# Reviewing a minibinder against a DUF2808 domain

The binder covers a surface made largely of beta strands on a DUF2808 domain-containing protein from Merismopedia glauca. Those strands and their adjoining loops present a mix of arginines, aromatic rings and smaller side chains.

Target sequence: MTGKRGIFIKSPRLLGAATTFNRAYTPGATYYFNVSIPENAEGSLKQITLTQVEGEDIKYRLDETEAFEGTHRDRGADLKPIEVANNPETRTISVTFSSPVPPGKTVTIGLSPTHNPMDGVYLFKVKVFPEGDNPQALELGVGRLHFYNR

Starting minibinder, 84 residues: MKKTIVFLVKFKGDDYYELYEQDGDMGSYRNVEPDEVEEIIKALNEASKDYNEEVIIDLLSIIEFEDYDELDEVIEEYYKKINQ

Here is the predicted structure of the unmutated complex.
Amino acid sequence: MTGKRGIFIKSPRLLGAATTFNRAYTPGATYYFNVSIPENAEGSLKQITLTQVEGEDIKYRLDETEAFEGTHRDRGADLKPIEVANNPETRTISVTFSSPVPPGKTVTIGLSPTHNPMDGVYLFKVKVFPEGDNPQALELGVGRLHFYNR
Amino acid sequence: MKKTIVFLVKFKGDDYYELYEQDGDMGSYRNVEPDEVEEIIKALNEASKDYNEEVIIDLLSIIEFEDYDELDEVIEEYYKKINQ
């Protein structure tokens, strides 16, 4: 087996989501989504998708999208180059790694909205795709962000 | 002095918990598996004793909610109380 079967033997885990600034309507925030790839995943991470399923539409500066090892609280190496695509019909942002991320790493995606949306709860379904010719996507759950009026 | 708010919550229908944290302007939700809950509660209680800053950790209950509006109301009421 070459190790490029397009599956994760052990599933990555969505660790959580965070915003650096949770005041509604204001600019300057970054939204982080943290994913861990277990040491025994036996698959490398090729793509992450973030699909907004709750809340009003958010506009992003896609060219400012970040991808790095670790978390926003303990940042490691950058994971570039990446390809970022946006499908506004499904509200899905796709981040594809030129170099698939091996098992044993934590990966963080950072999105840069033009400004925060109205107050309320915002939900993002997170899917991961392993490297391979016929990748089997895994849905990791929902990242949650909350914005407040002040 | 800024206060840190930490809630452990569970929405009905989900098989996992979430640790909500508000730290100044930063807000986060961290996924917590059921077998991690006891350890996390213990760690948070210990951490609250060691901080120089006033940290408010509300672990009085693992709160089950029907939907997100319900949780939002609880968080906003708590926020008003600590900022009065």

All structures and binding effects here are computed, and confirming them would take experiments. The starting design has no reliably predicted position on the target. Each variant is made from the template, meaning the best design so far.

## 1. Positions 18 and 27

Changing E to Y at position 18 and G to Q at position 27 makes predicted binding stronger. The binder now takes a defined position. In its second strand, Y18 hydrogen-bonds to the backbone of target V142 and lies against target R144. In its third, Q27 pairs backbone to backbone with target T19, rests against target T19, N22 and H146, and hydrogen-bonds to the H146 backbone. Neither change can be credited alone, and both enter the template.

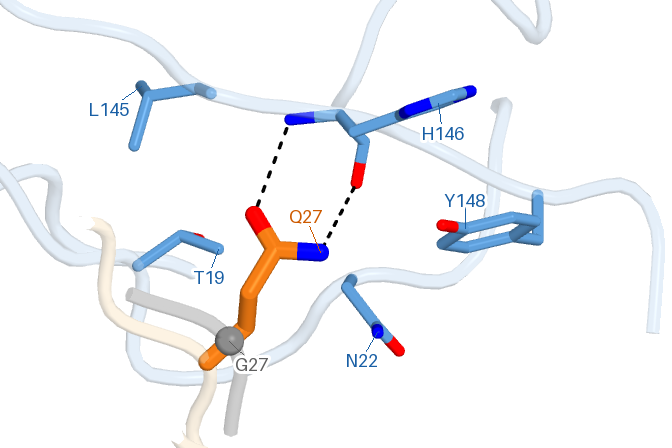
G to Q at position 27, with the old residue in gray, the new in orange, and target T19, N22, L145, H146 and Y148 in blue. Throughout, dashed lines are the polar contacts of just the one model drawn; some don't hold up in repeat predictions, and the text doesn't count them.

## 2. Position 21

With E to N at position 21, the variant scores below the template. Binder E21, in the second strand, only grazes target R73, and N21 makes no lasting contact. Losing a longer-range charge attraction may be the cost, even though binder Y68 gains a hydrogen bond to target R144.

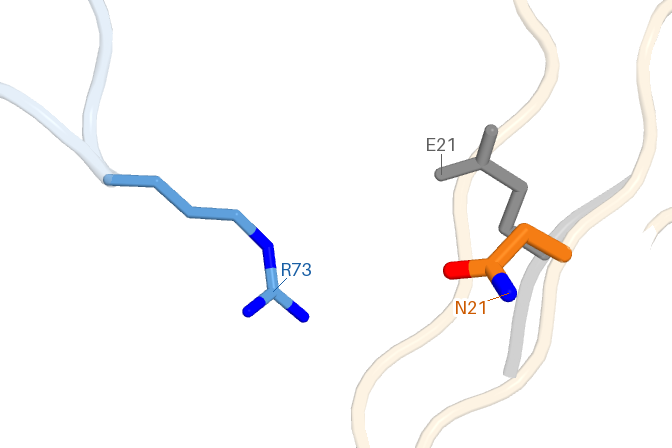
E to N at position 21, shown with target R73.

## 3. Positions 11 and 31

Together, F to W at position 11 and N to Y at position 31 are expected to hurt greatly. The binder can no longer be placed reliably. In the template, first-strand F11 leans on target R144. Third-strand N31 hydrogen-bonds through its backbone to target R13 and L15, touches target L14, and bonds to the backbone of target V142. Larger rings may crowd either site.

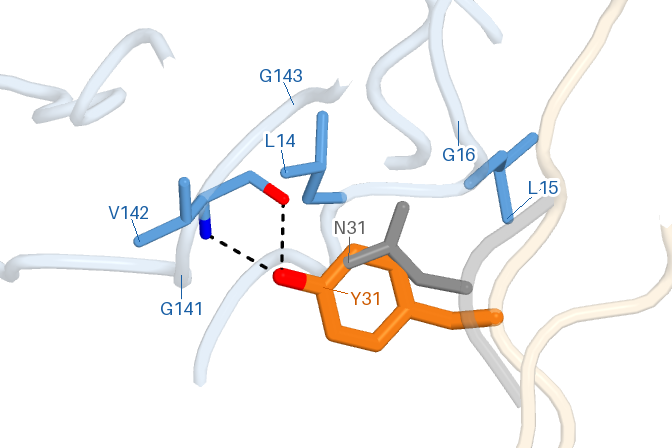
N to Y at position 31, among target L14, L15, G16 and G141 to G143.

## 4. Positions 18 and 31

Predicted binding is much weaker with Y to F at position 18 and N to S at position 31. No dependable complex emerges. Phenylalanine lacks the hydroxyl with which binder Y18 presumably bonds to the target V142 backbone, and serine may be too short to reach that backbone as binder N31 does. Either loss could be responsible.

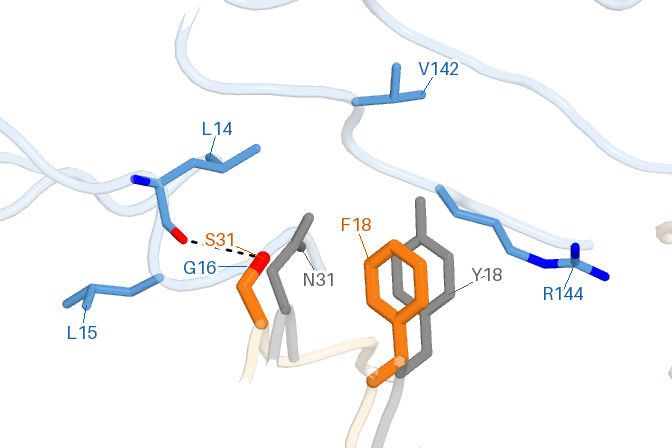
Y to F at position 18 and N to S at position 31, near target L14, L15, V142 and R144.

## 5. Positions 25 and 36

This variant combines D to E at position 25 with E to Y at position 36 and scores below the template. Its placement is uncertain. In the template, loop residue D25 rests against target F21, and first-helix E36 forms a salt bridge with target R13. Tyrosine cannot supply that charge, and a longer acid may fit the loop less well.

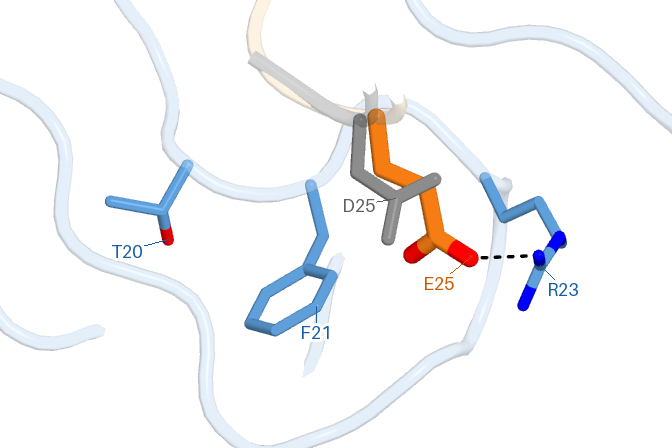
D to E at position 25, beside target T20, F21 and R23.

## 6. Positions 27, 36 and 68

Changing Q to R at position 27, E to Q at position 36 and Y to E at position 68 weakens predicted binding. Binder R27 keeps the backbone pairing with target T19 but loses glutamine's hold on target H146. Binder Q36 merely brushes target R13, with no salt bridge. In the binder's second helix, E68 trades contact with target V121 for a salt bridge to target R144 and contact with H146.

Elsewhere, binder N31 loses its hydrogen bond to target R13, and binder E76 its salt bridge to target R150. Together the losses appear to outweigh the gains.

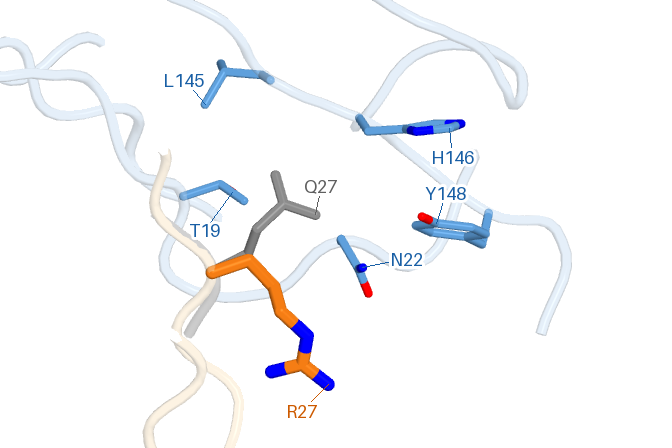
Q to R at position 27, with target T19, N22, L145, H146 and Y148.

## 7. Position 28

With S to E at position 28, predicted binding is about unchanged. This third-strand residue still lies against target A18, and glutamate adds a hydrogen bond to target H72 and a salt bridge to target R73. These may only repay the cost of ordering a flexible side chain and drawing it out of water. The template keeps S28.

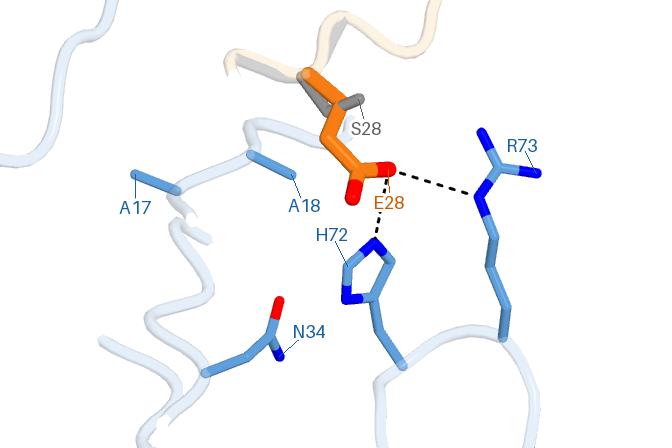
S to E at position 28, near target A18, H72 and R73.

## 8. Positions 22, 30 and 36

The combination of Q to V at position 22, R to L at position 30 and E to A at position 36 is expected to hurt. Valine, in the binder's second strand, gives up a hydrogen bond to target N22. Binder position 30 skims target L15 and G16 with either side chain. Target R13 loses its salt bridge to binder E36 and its hydrogen bond to binder N31. A new salt bridge from binder E33 to that arginine, and a hydrogen bond from binder Y20 to target Y148, apparently fail to compensate.

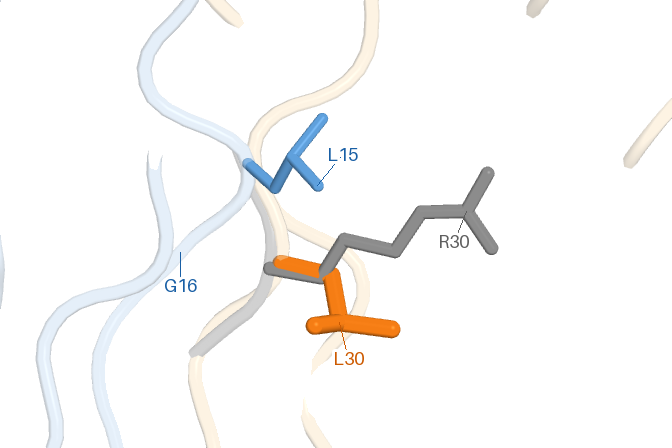
R to L at position 30, alongside target L15 and G16.

## 9. Position 28

Changing S to L at position 28 leaves predicted binding weaker. Leucine still meets target A18, but the binder shifts and its Q27 no longer rests against target N22. Since the long glutamate is tolerated here, leucine's branched, nonpolar bulk is a likelier problem than length.

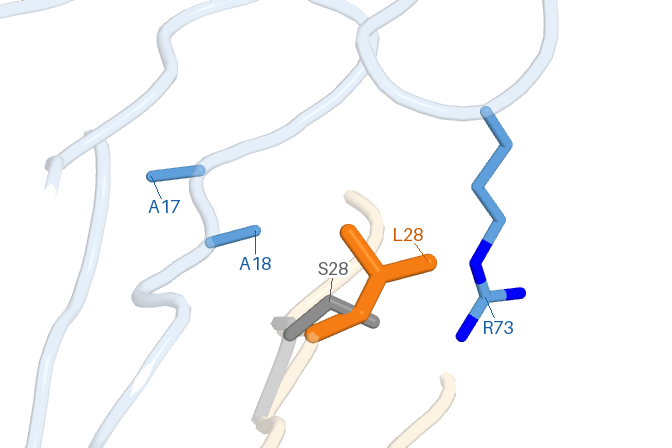
S to L at position 28, with target A17, A18 and R73.

## 10. Position 29

The variant with Y to S at position 29 scores far below the template. It has no convincing bound arrangement. Binder Y29, in the third strand, pairs its backbone with target A17 and lies against target R144, L145 and H146. Serine could make the same backbone bond, so the missing ring probably explains the drop.

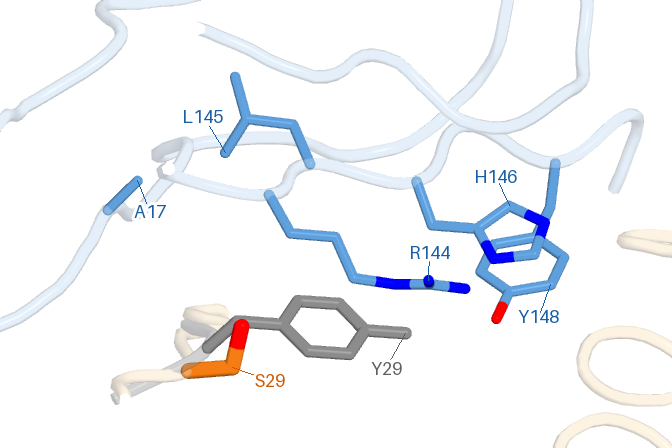
Y to S at position 29, with the variant laid onto the template's pose near target A17, R144, L145 and H146.

## 11. Position 76

With E to L at position 76, the design scores about level with the template. This second-helix residue exchanges a salt bridge with target R150 for a glancing touch, while binder Y16 gains contact with target V142. The bridge seems either dispensable or offset by that gain. The template retains E76.

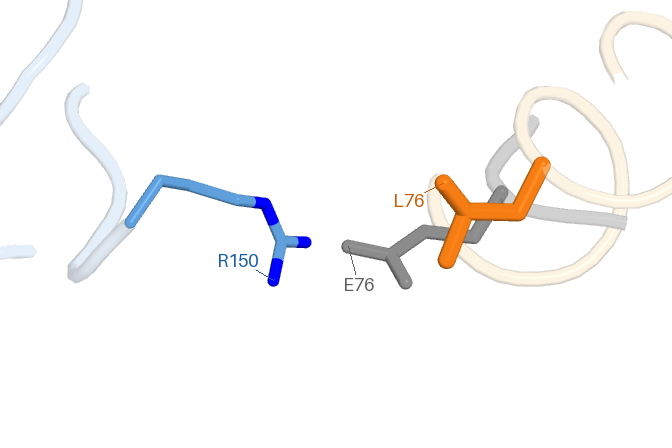
E to L at position 76 near target R150, with the old binder laid onto the new pose.

## 12. Positions 25 and 36

Pairing D to L at position 25 with E to R at position 36 is expected to hurt badly. The binder's position becomes unresolved. Binder R36 would put a positive charge where glutamate pairs with target R13, making repulsion plausible. Replacing binder D25 may also disturb the loop against target F21, and the effects cannot be separated.

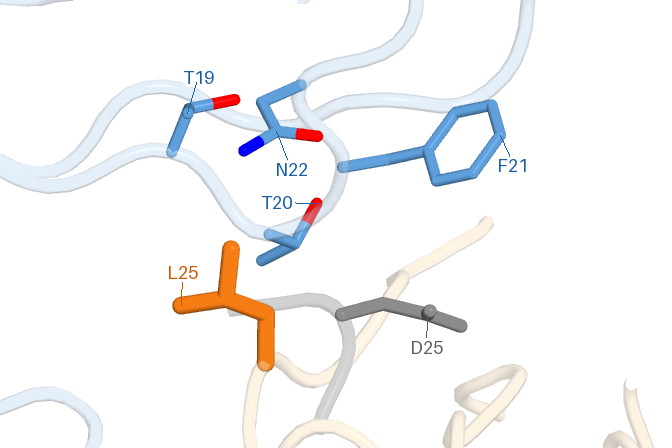
D to L at position 25, beside target T19, T20, F21 and N22.

## 13. Position 68

Changing Y to D at position 68 is expected to help. Aspartate preserves tyrosine's contact with target V121, adds contact with target H146 and forms a salt bridge with target R144. An acid beside this arginine probably supplies the gain. Glutamate also makes the bridge in variant 6, where other changes obscure its effect. D68 joins the template.

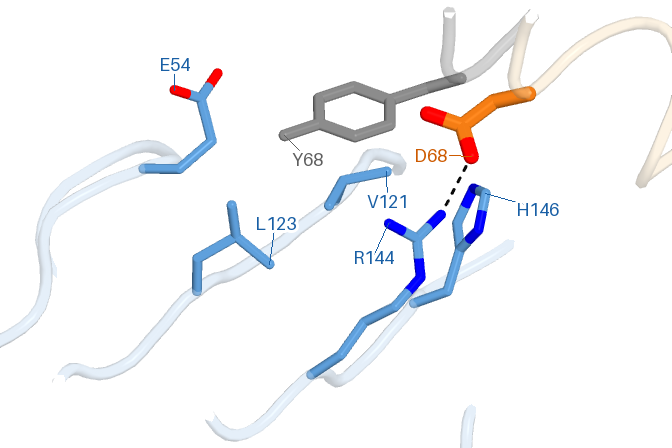
Y to D at position 68, among target V121, L123, R144 and H146.

## 14. Positions 29, 33 and 72

With Y to F at position 29, E to L at position 33 and D to Y at position 72, predicted binding is much stronger. Binder F29 retains the backbone bond to target A17 and the contacts with target R144 and H146, suggesting that the hydroxyl is unnecessary. In a binder loop, L33 settles against target R13, which E33 scarcely reaches.

Contacts change most along the binder's second helix. Where D72 only grazes target H146 and Y148, Y72 nestles against target G120, V121, H146 and Y148. It hydrogen-bonds to the backbones of target G120 and F147, and through its own backbone to target Y148. Binder L71 now meets target R144 and H146, while binder E76 gives up its bridge to target R150 and rests against Y148. These contacts suggest a large role for Y72, though no variant isolates it. All three changes pass into the template.

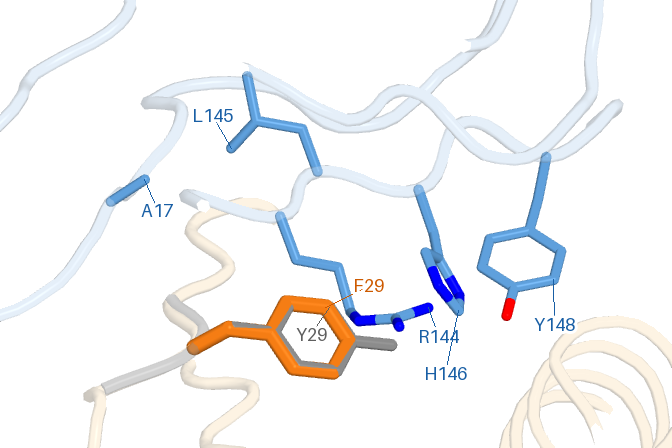
Y to F at position 29, with target A17, R144, L145, H146 and Y148.

## 15. Positions 14, 57 and 68

A variant carrying D to E at position 14, I to A at position 57 and D to E at position 68 scores far below the template. The contacts do not explain this. Binder positions 14, in a loop, and 57, in the fourth strand, have no persistent target contact before or after. Binder E68 still meets target V121 and bridges to target R144. Binder E21 even gains a salt bridge to target R73, and binder F29 a contact with target L145. Shrinking I57 might loosen the binder's own fold.

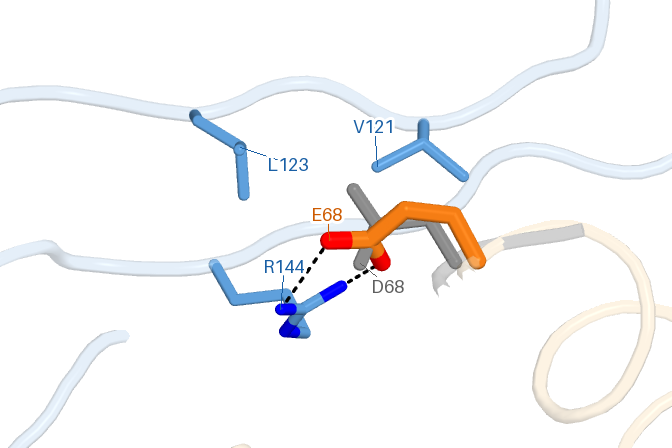
D to E at position 68, near target V121, L123 and R144.

## 16. Position 68

On its own, D to E at position 68 makes predicted binding weaker. The salt bridge to target R144 survives, but contact with target V121 goes. Binder L71 also leaves target R144, although binder F29 gains target L145. The longer acid may disturb the helix's close fit. The larger drop in variant 15 suggests that one or both of its other changes add a cost.

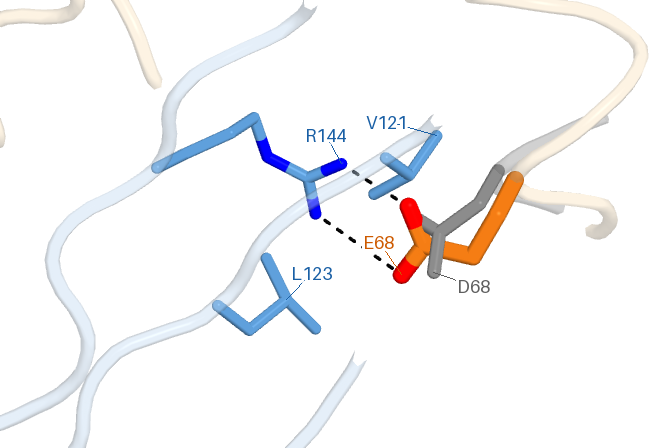
D to E at position 68 as a lone change, with target V121, L123 and R144.

## The resulting design

The best design is variant 14, which scores far above the start and has a confidently predicted interface. It carries Y18 and Q27 from variant 1, D68 from variant 13, and its own F29, L33 and Y72.

Final sequence: MKKTIVFLVKFKGDDYYYLYEQDGDMQSFRNVLPDEVEEIIKALNEASKDYNEEVIIDLLSIIEFEDDDELYEVIEEYYKKINQ

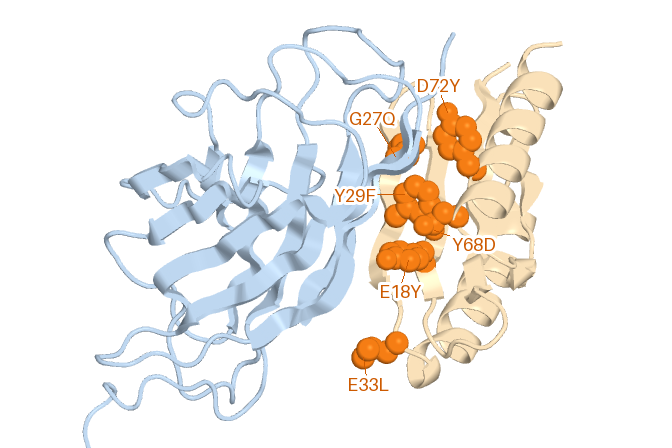
The whole final complex, with the target pale blue, the binder pale orange and side chains that differ from the start as orange spheres.

## What this target wants

The predictions favor a binder strand that pairs with the backbone of target L15, A17 and T19. Along it, they favor Q27 reaching target H146, an aromatic ring at position 29 against target R144 and H146, and N31 bonding to the target V142 backbone, as Y18 does from the second strand. On the binder's second helix, they favor a short acid at position 68 for target R144. They also favor Y72 against target G120, V121 and Y148, and nonpolar L33 against target R13, although these are tested only as a set with F29.

The clearest things to avoid in the binder are removing the ring at 29, lengthening the acid at 68, and placing leucine at 28 or asparagine at 21. Combined changes argue more tentatively for keeping F11, Q22, D25, N31, I57 and an acid at 36 facing target R13. Extra salt bridges alone are no guide: adding one at binder position 28 or removing one at 76 leaves predicted binding about the same.